User: The target is a bacterial DUF2147 domain-containing protein.

Target sequence: MSVVATMPALGAGAGNIVGKWKTIDDETGEPKSIVAIYEQNGKYFGRVESLFRTPDQDQDPVCDQCAEDDPRRNQKVRGMEIIQNMAFTGERWEGGTILDPANGKIYKCEIWLENGDLKVRGYIFFLFRTQTWYQES

Starting nanobody, numbered sequentially along its chain: QVQLVESGGGLVQAGGTLKLSCAASGSTSSIALMAWYRQAPGKQRELVASIFNDGIIEYADSVKGRFTISKDNAENTLYLRMNSLKPEDTAVYYCKAIAMPNFAPSFYWGQGTQVTVSS

Here is the predicted structure of the unmutated complex.
């Protein structure tokens, strides 16, 4: 018999972004948060697990700039689900959003891995910024 | 905060070549797009060429094949090499940057550099 069946690897890449990631503030260059990424019902989400705040900053901020119809409005940022509904497409996680709770804005989001680091890209229209988040655990 | 300083403008004969530079300084790590615009006397400011963070380049139809945009990321400097210059290219040329710190856009302009093409 000379049947050659080539099957794509399934599932191995889809779990790669699950874990805890240290985020960096683009304004200061300092650590901003630990975000835990998890999978639920075939989609991927991210929750702020902890915040890196100086003693002079609000230690338990809320999203007071979130839209009036956003259920996250006036909720604590610690524990907030800021990444929502990402779908794995074989190489990247796409189709979902990321919220910046400091300004209440929601951006279309793409996520991928490079050399063990997490690349998180946010869009407004055609413009984008790609951040690097570092594995925490 | 991003500051943009253009240079390289001047007087040139038709058919000549100029190279414009735009040095970016300040908080440049989150720049998502840089572009050249120009404004001729009595006209609106118009896009000449742009370069996105991913390397995508766009040109106005009037300059395709004659102008080349490029960026030196190590020096944070945007360039415009202008070949086969025409009197119609006479304008003040402006550098523009869009930065997106934490995904939120901010817009910056230089003060401009004059390009004059004599017939």
């Amino acid at each position: 018999m000379s049947v050659v069946a080539t099957m794509p690897a399934l599932g191995a890449g889809a779990g790669n972004i699950v874990g805890k990631w240290k985020t960096i503030d683009d304004e200061t260059g300092e650590p901003k948060s630990i975000v835990a990424i998890y999978e639920q019902n075939g989609k991927y989400f991210g929750r702020v697990e902890s915040l890196f705040r100086t003693p002079d900053q609000d230690q338990d901020p809320v999203c007071d700039q979130c839209a009036e119809d956003d259920p996250r409005r006036n909720q604590k940022v610690r524990g907030m689900e800021i990444i929502q509904n990402m779908a794995f497409t074989g190489e990247r996680w796409e189709g979902g959003t990321i919220l910046d709770p400091a300004n209440g804005k929601i951006y279309k989001c793409e996520i991928w891995l490079e050399n063990g680091d997490l690349k998180v890209r946010g869009y407004i229209f055609f413009l984008f910024r790609t951040q690097t988040w570092y594995q925490e655990s | 905060q991003v500051q943009l300083v253009e240079s390289g403008g001047g007087l040139v004969q038709a058919g000549g070549t100029l190279k414009l530079s735009c040095a970016a300084s300040g908080s440049t790590s989150s720049i998502a797009l840089m572009a050249w615009y120009r404004q001729a006397p009595g006209k609106q400011r118009e896009l000449v060429a742009s370069i996105f963070n991913d390397g995508i380049i766009e040109y106005a139809d009037s300059v395709k094949g004659r102008f080349t945009i490029s960026k030196d990321n190590a020096e944070n400097t945007l360039y415009l090499r202008m070949n086969s210059l025409k009197p119609e290219d006479t304008a003040v040329y402006y550098c523009k940057a869009i930065a997106m710190p934490n995904f939120a856009p901010s817009f910056y302009w230089g003060q401009g550099t004059q390009v004059t093409v004599s017939s």

Model: All structures and binding effects here are computed predictions that would take experiments to confirm.

User: What happens on changing the nanobody's phenylalanine 103 to arginine?

Model: Phe103, in CDR3, rests against target Ile98, Tyr107, Gly122, Arg129 and Gln131. The substitution is predicted to be very harmful. No reliable binding pose emerges, perhaps because this partly nonpolar patch needs a broad, uncharged ring.

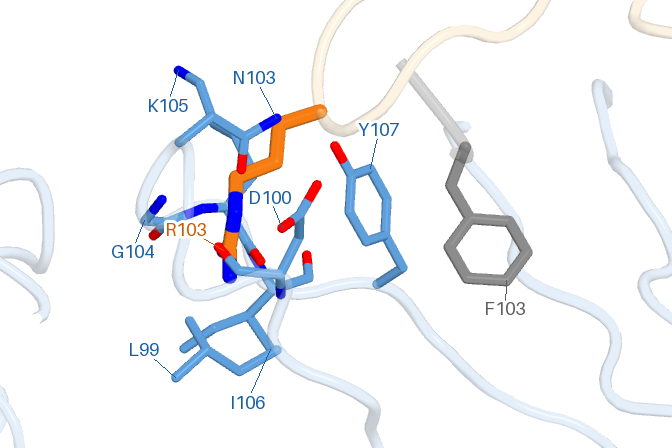
Phenylalanine 103 (gray) to arginine (orange), overlaid on the earlier pose, with target residues including Asp100 and Tyr107 in blue. Here and below, any dashes link polar atoms that lie close in one sampled model; the text counts only contacts that most of the models share.

User: And methionine 100 to glutamate?

Model: Met100, also in CDR3, touches target Ile124, Leu127 and Phe128. Predicted binding is sharply reduced. The nanobody's placement becomes uncertain, probably because burying a charge among those hydrophobic residues is costly.

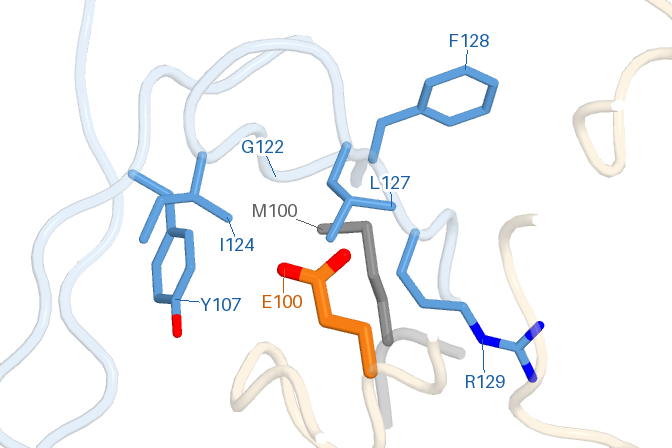
Methionine 100 to glutamate, with target Ile124, Leu127 and Phe128.

User: What about asparagine 102 to tryptophan?

Model: In CDR3, Asn102 hydrogen-bonds to target Asp25, Asp26 and Gln131. The modelled interaction gets far weaker. There is no dependable pose, and the bulky ring likely cannot reproduce the small amide's bonding network.

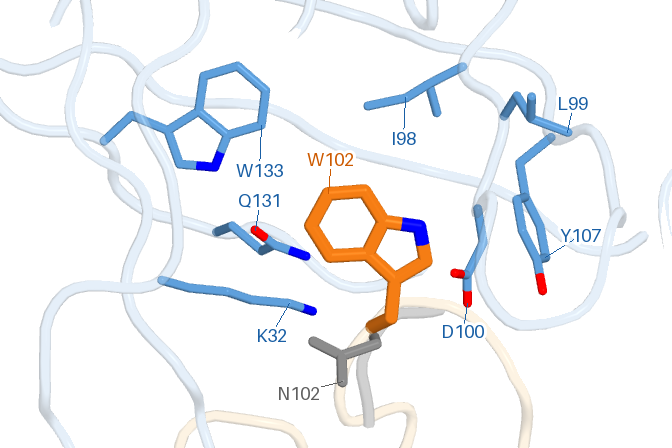
Asparagine 102 to tryptophan, with target Lys32, Tyr107 and Gln131.

User: How does alanine 32 to serine fare?

Model: Ala32, in CDR1, only grazes target Phe128. This variant is predicted to be damaging. Ser32 gains a hydrogen bond to the Phe128 backbone, and nanobody Met100 reaches target Arg129, so the contacts do not explain the decline.

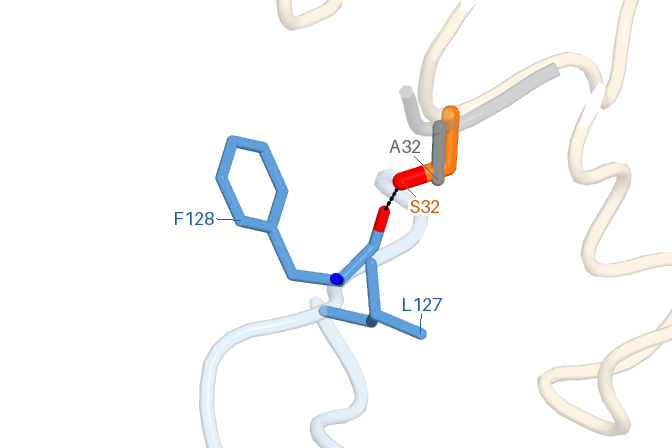
Alanine 32 to serine, with target Leu127 and Phe128.

User: What does phenylalanine 103 to proline do?

Model: It replaces the ring lying on the target's Ile98 and Tyr107 patch, and predicted binding is greatly reduced. As with arginine, no convincing pose results. Losing the aromatic surface is a plausible shared cause, and proline may also distort the loop.

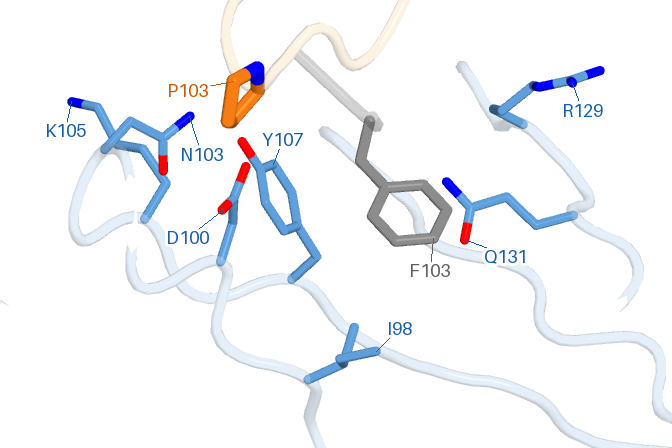
Phenylalanine 103 to proline, overlaid on the earlier pose, with target Ile98, Tyr107 and Arg129.

User: And isoleucine 98 to leucine?

Model: The nanobody's own Ile98, in CDR3, contacts target Leu127. The swap is predicted to be harmless but offers no clear gain, so the starting design remains the current lead. Leucine keeps that contact, suggesting either hydrophobic shape serves, although nanobody Leu33 no longer touches Leu127.

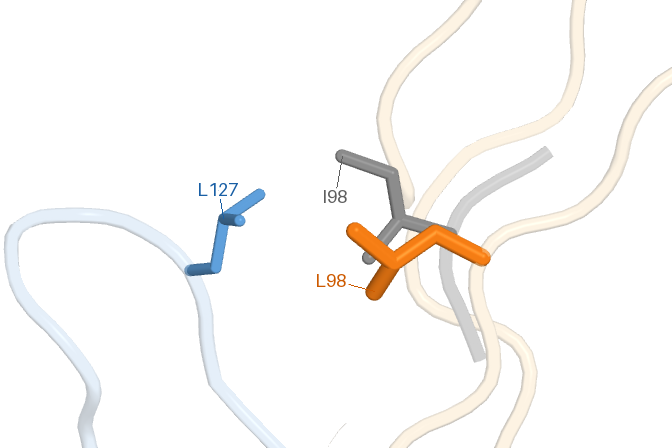
Isoleucine 98 to leucine, with target Leu127.

User: What about proline 101 to arginine?

Model: Pro101, in CDR3, sits against target Glu27. The substitution is predicted to be severely damaging. Despite the nearby acid, the complex has no trustworthy pose, so proline's rigidity may be needed to shape the loop.

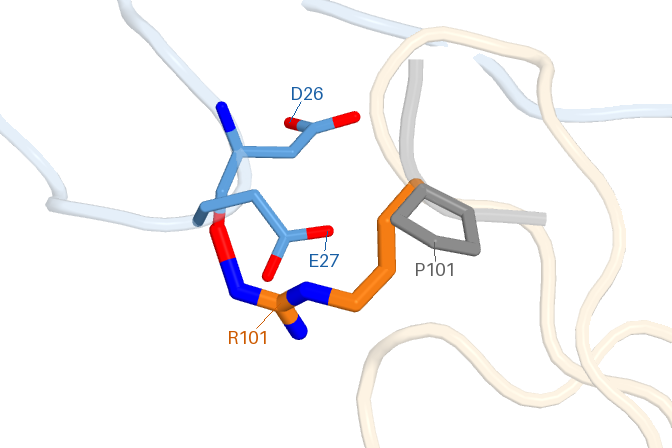
Proline 101 to arginine, with target Asp26 and Glu27.

User: And serine 106 to arginine?

Model: Ser106, in CDR3, has no consistent contact with the target. Predicted binding is improved, and this variant becomes the current lead. Arg106 forms a salt bridge with target Glu27, apparently adding an attraction from a position with no contact to sacrifice.

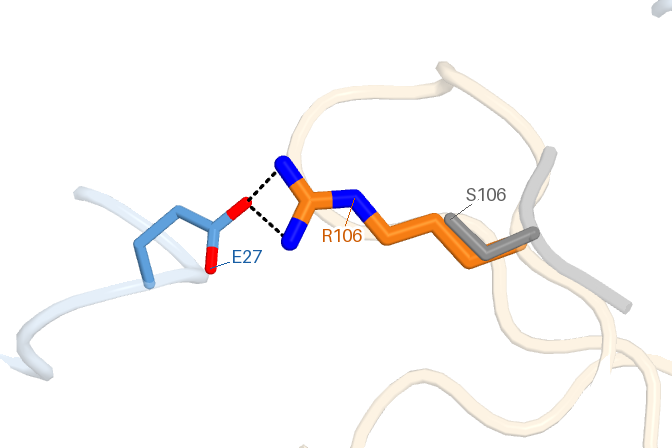
Serine 106 to arginine, with target Glu27.

User: How does proline 105 to isoleucine compare with that lead?

Model: Pro105, in CDR3, leans on target Ile124. The modelled interaction gets much weaker. Isoleucine still touches Ile124, but nanobody Asn102 loses its hydrogen bond to target Gln131, and nanobody Phe103 loses target Ile98. Proline probably supports the loop's conformation.

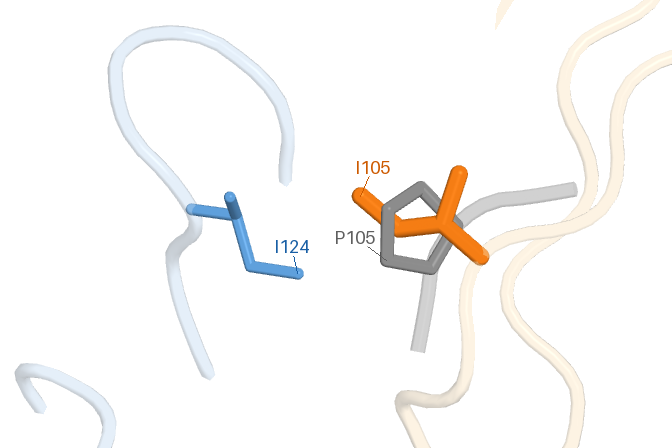
Proline 105 to isoleucine, with target Ile124.

User: What happens with phenylalanine 52 to tyrosine?

Model: In the current lead, Phe52 of CDR2 meets target Phe126 and Leu127. Predicted binding is essentially unchanged, and the substitution is not kept. Tyrosine retains both contacts, though nanobody Asn53 loses a hydrogen bond to the target's Phe128 backbone. The hydroxyl seems to add little.

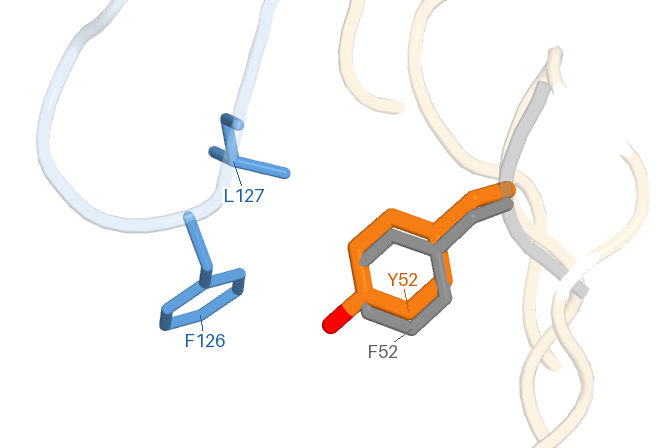
Phenylalanine 52 to tyrosine, with target Phe126 and Leu127.

User: What about serine 30 to leucine?

Model: Ser30, in CDR1, touches target Arg129. The change is predicted to be helpful and joins Arg106 in the current lead. Leu30 contacts target Asp26 as well as Arg129. That wider packing may account for the gain, even with nanobody Asn53 losing its bond to the target's Phe128 backbone.

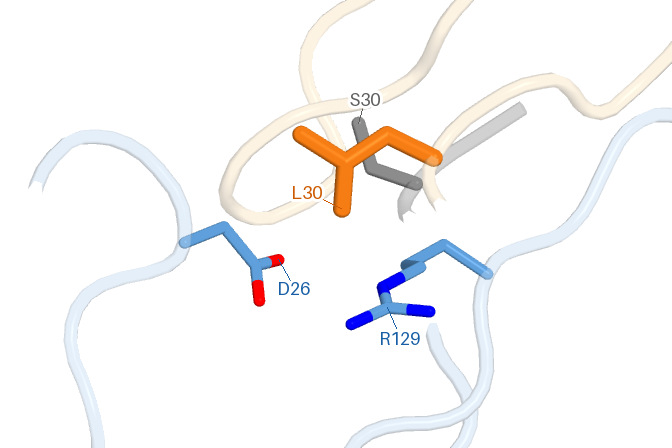
Serine 30 to leucine, with target Asp26 and Arg129.

User: And proline 105 to isoleucine on this new background?

Model: Nanobody Pro105 still lies against target Ile124, and replacing it is again predicted to be very harmful. Isoleucine keeps that contact, and this time none is lost elsewhere. The contacts leave the result unexplained, though a need for proline's backbone constraint would fit both variants.

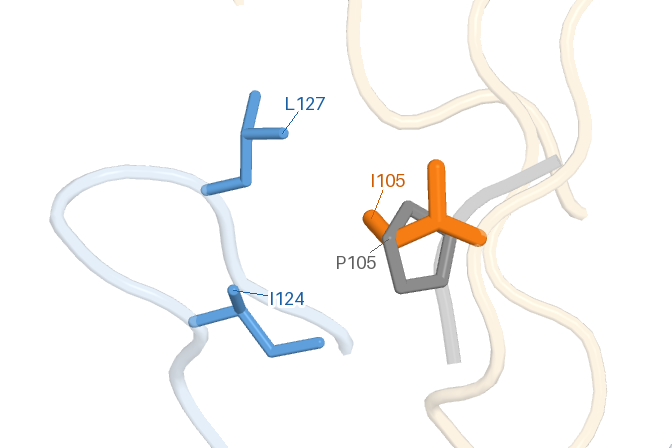
Proline 105 to isoleucine, with target Ile124 and Leu127.

User: How does leucine 30 to tryptophan fare?

Model: Nanobody Leu30 spans target Asp26 and Arg129. Predicted binding is strongly reduced, so leucine stays. Tryptophan touches target Asp26 and Glu27 but leaves Arg129. Elsewhere, nanobody Ala32 meets target Leu127, and nanobody Asn53 regains its hydrogen bond. The ring may be too large to sit where leucine does.

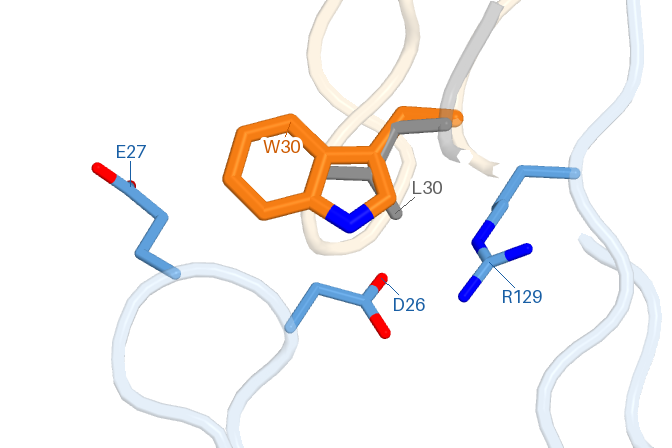
Leucine 30 to tryptophan, with target Asp26, Glu27 and Arg129.

User: What about methionine 100 to tyrosine?

Model: Nanobody Met100 touches target Ile124, Leu127 and Phe128. The modelled interaction gets far weaker, so the current lead keeps methionine. As with glutamate, no reliable pose emerges, suggesting the site needs a flexible, nonpolar chain.

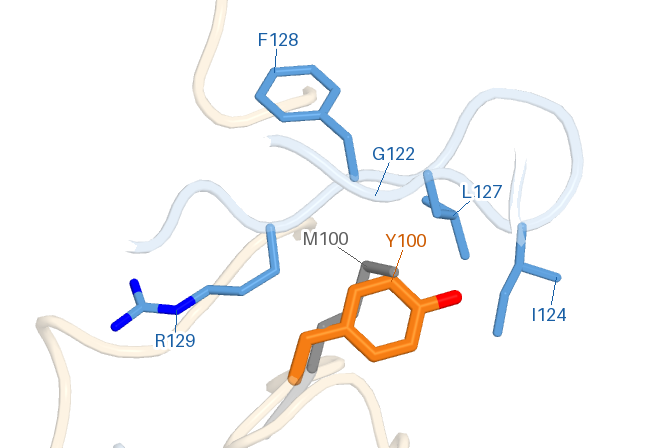
Methionine 100 to tyrosine, with target Ile124, Leu127 and Phe128.

User: What does phenylalanine 52 to arginine do?

Model: Nanobody Phe52 rests on target Phe126 and Leu127. This substitution is predicted to be advantageous and enters the current lead. Arg52 keeps only the Phe126 contact, while nanobody Asn53 recovers its bond to the target's Phe128 backbone. A flexible side chain may let CDR2 settle better than either aromatic ring, although that bond alone does not track the outcomes.

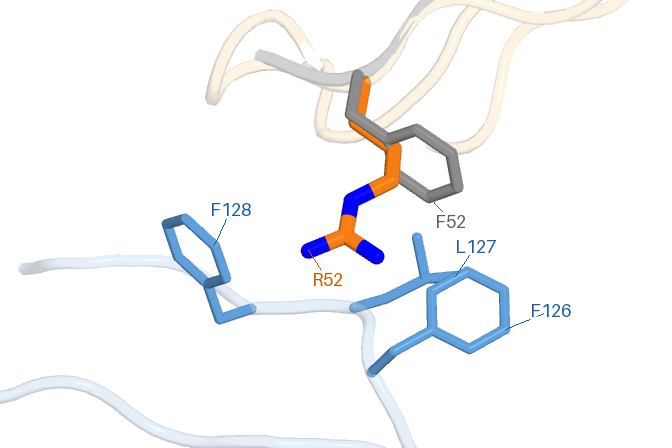
Phenylalanine 52 to arginine, with target Phe126, Leu127 and Phe128.

User: Which design comes out best overall?

Model: The best combines serine 30 to leucine, phenylalanine 52 to arginine and serine 106 to arginine, with predicted binding far better than at the start.

Its sequence: QVQLVESGGGLVQAGGTLKLSCAASGSTSLIALMAWYRQAPGKQRELVASIRNDGIIEYADSVKGRFTISKDNAENTLYLRMNSLKPEDTAVYYCKAIAMPNFAPRFYWGQGTQVTVSS

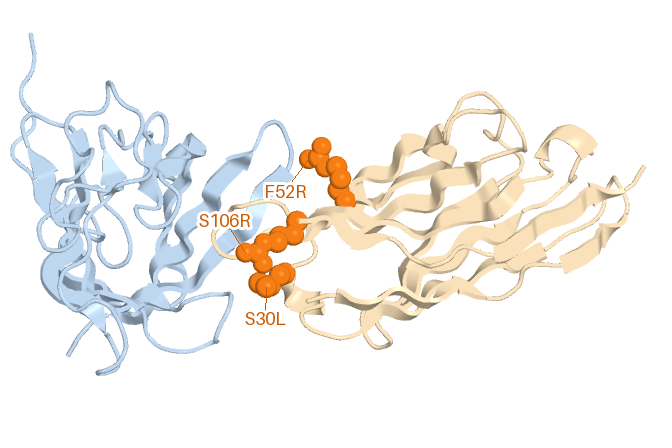
The final complex, target pale blue and nanobody pale orange, with the substituted side chains as orange spheres.

User: What does this target want from a binder?

Model: The predictions favor a CDR3 with flexible, nonpolar Met100 on target Ile124, Leu127 and Phe128, small, polar Asn102 bonded to target Asp25, Asp26 and Gln131, and aromatic Phe103 against target Ile98 and Tyr107. They also favor keeping nanobody Pro101 and Pro105, probably for loop shape.

Around that core, they favor positive Arg106 for target Glu27, medium-sized Leu30 for target Asp26 and Arg129, and Arg52 beside target Phe126. They argue against glutamate or tyrosine at nanobody position 100, losing the ring at 103, tryptophan at 30 or 102, and serine at 32.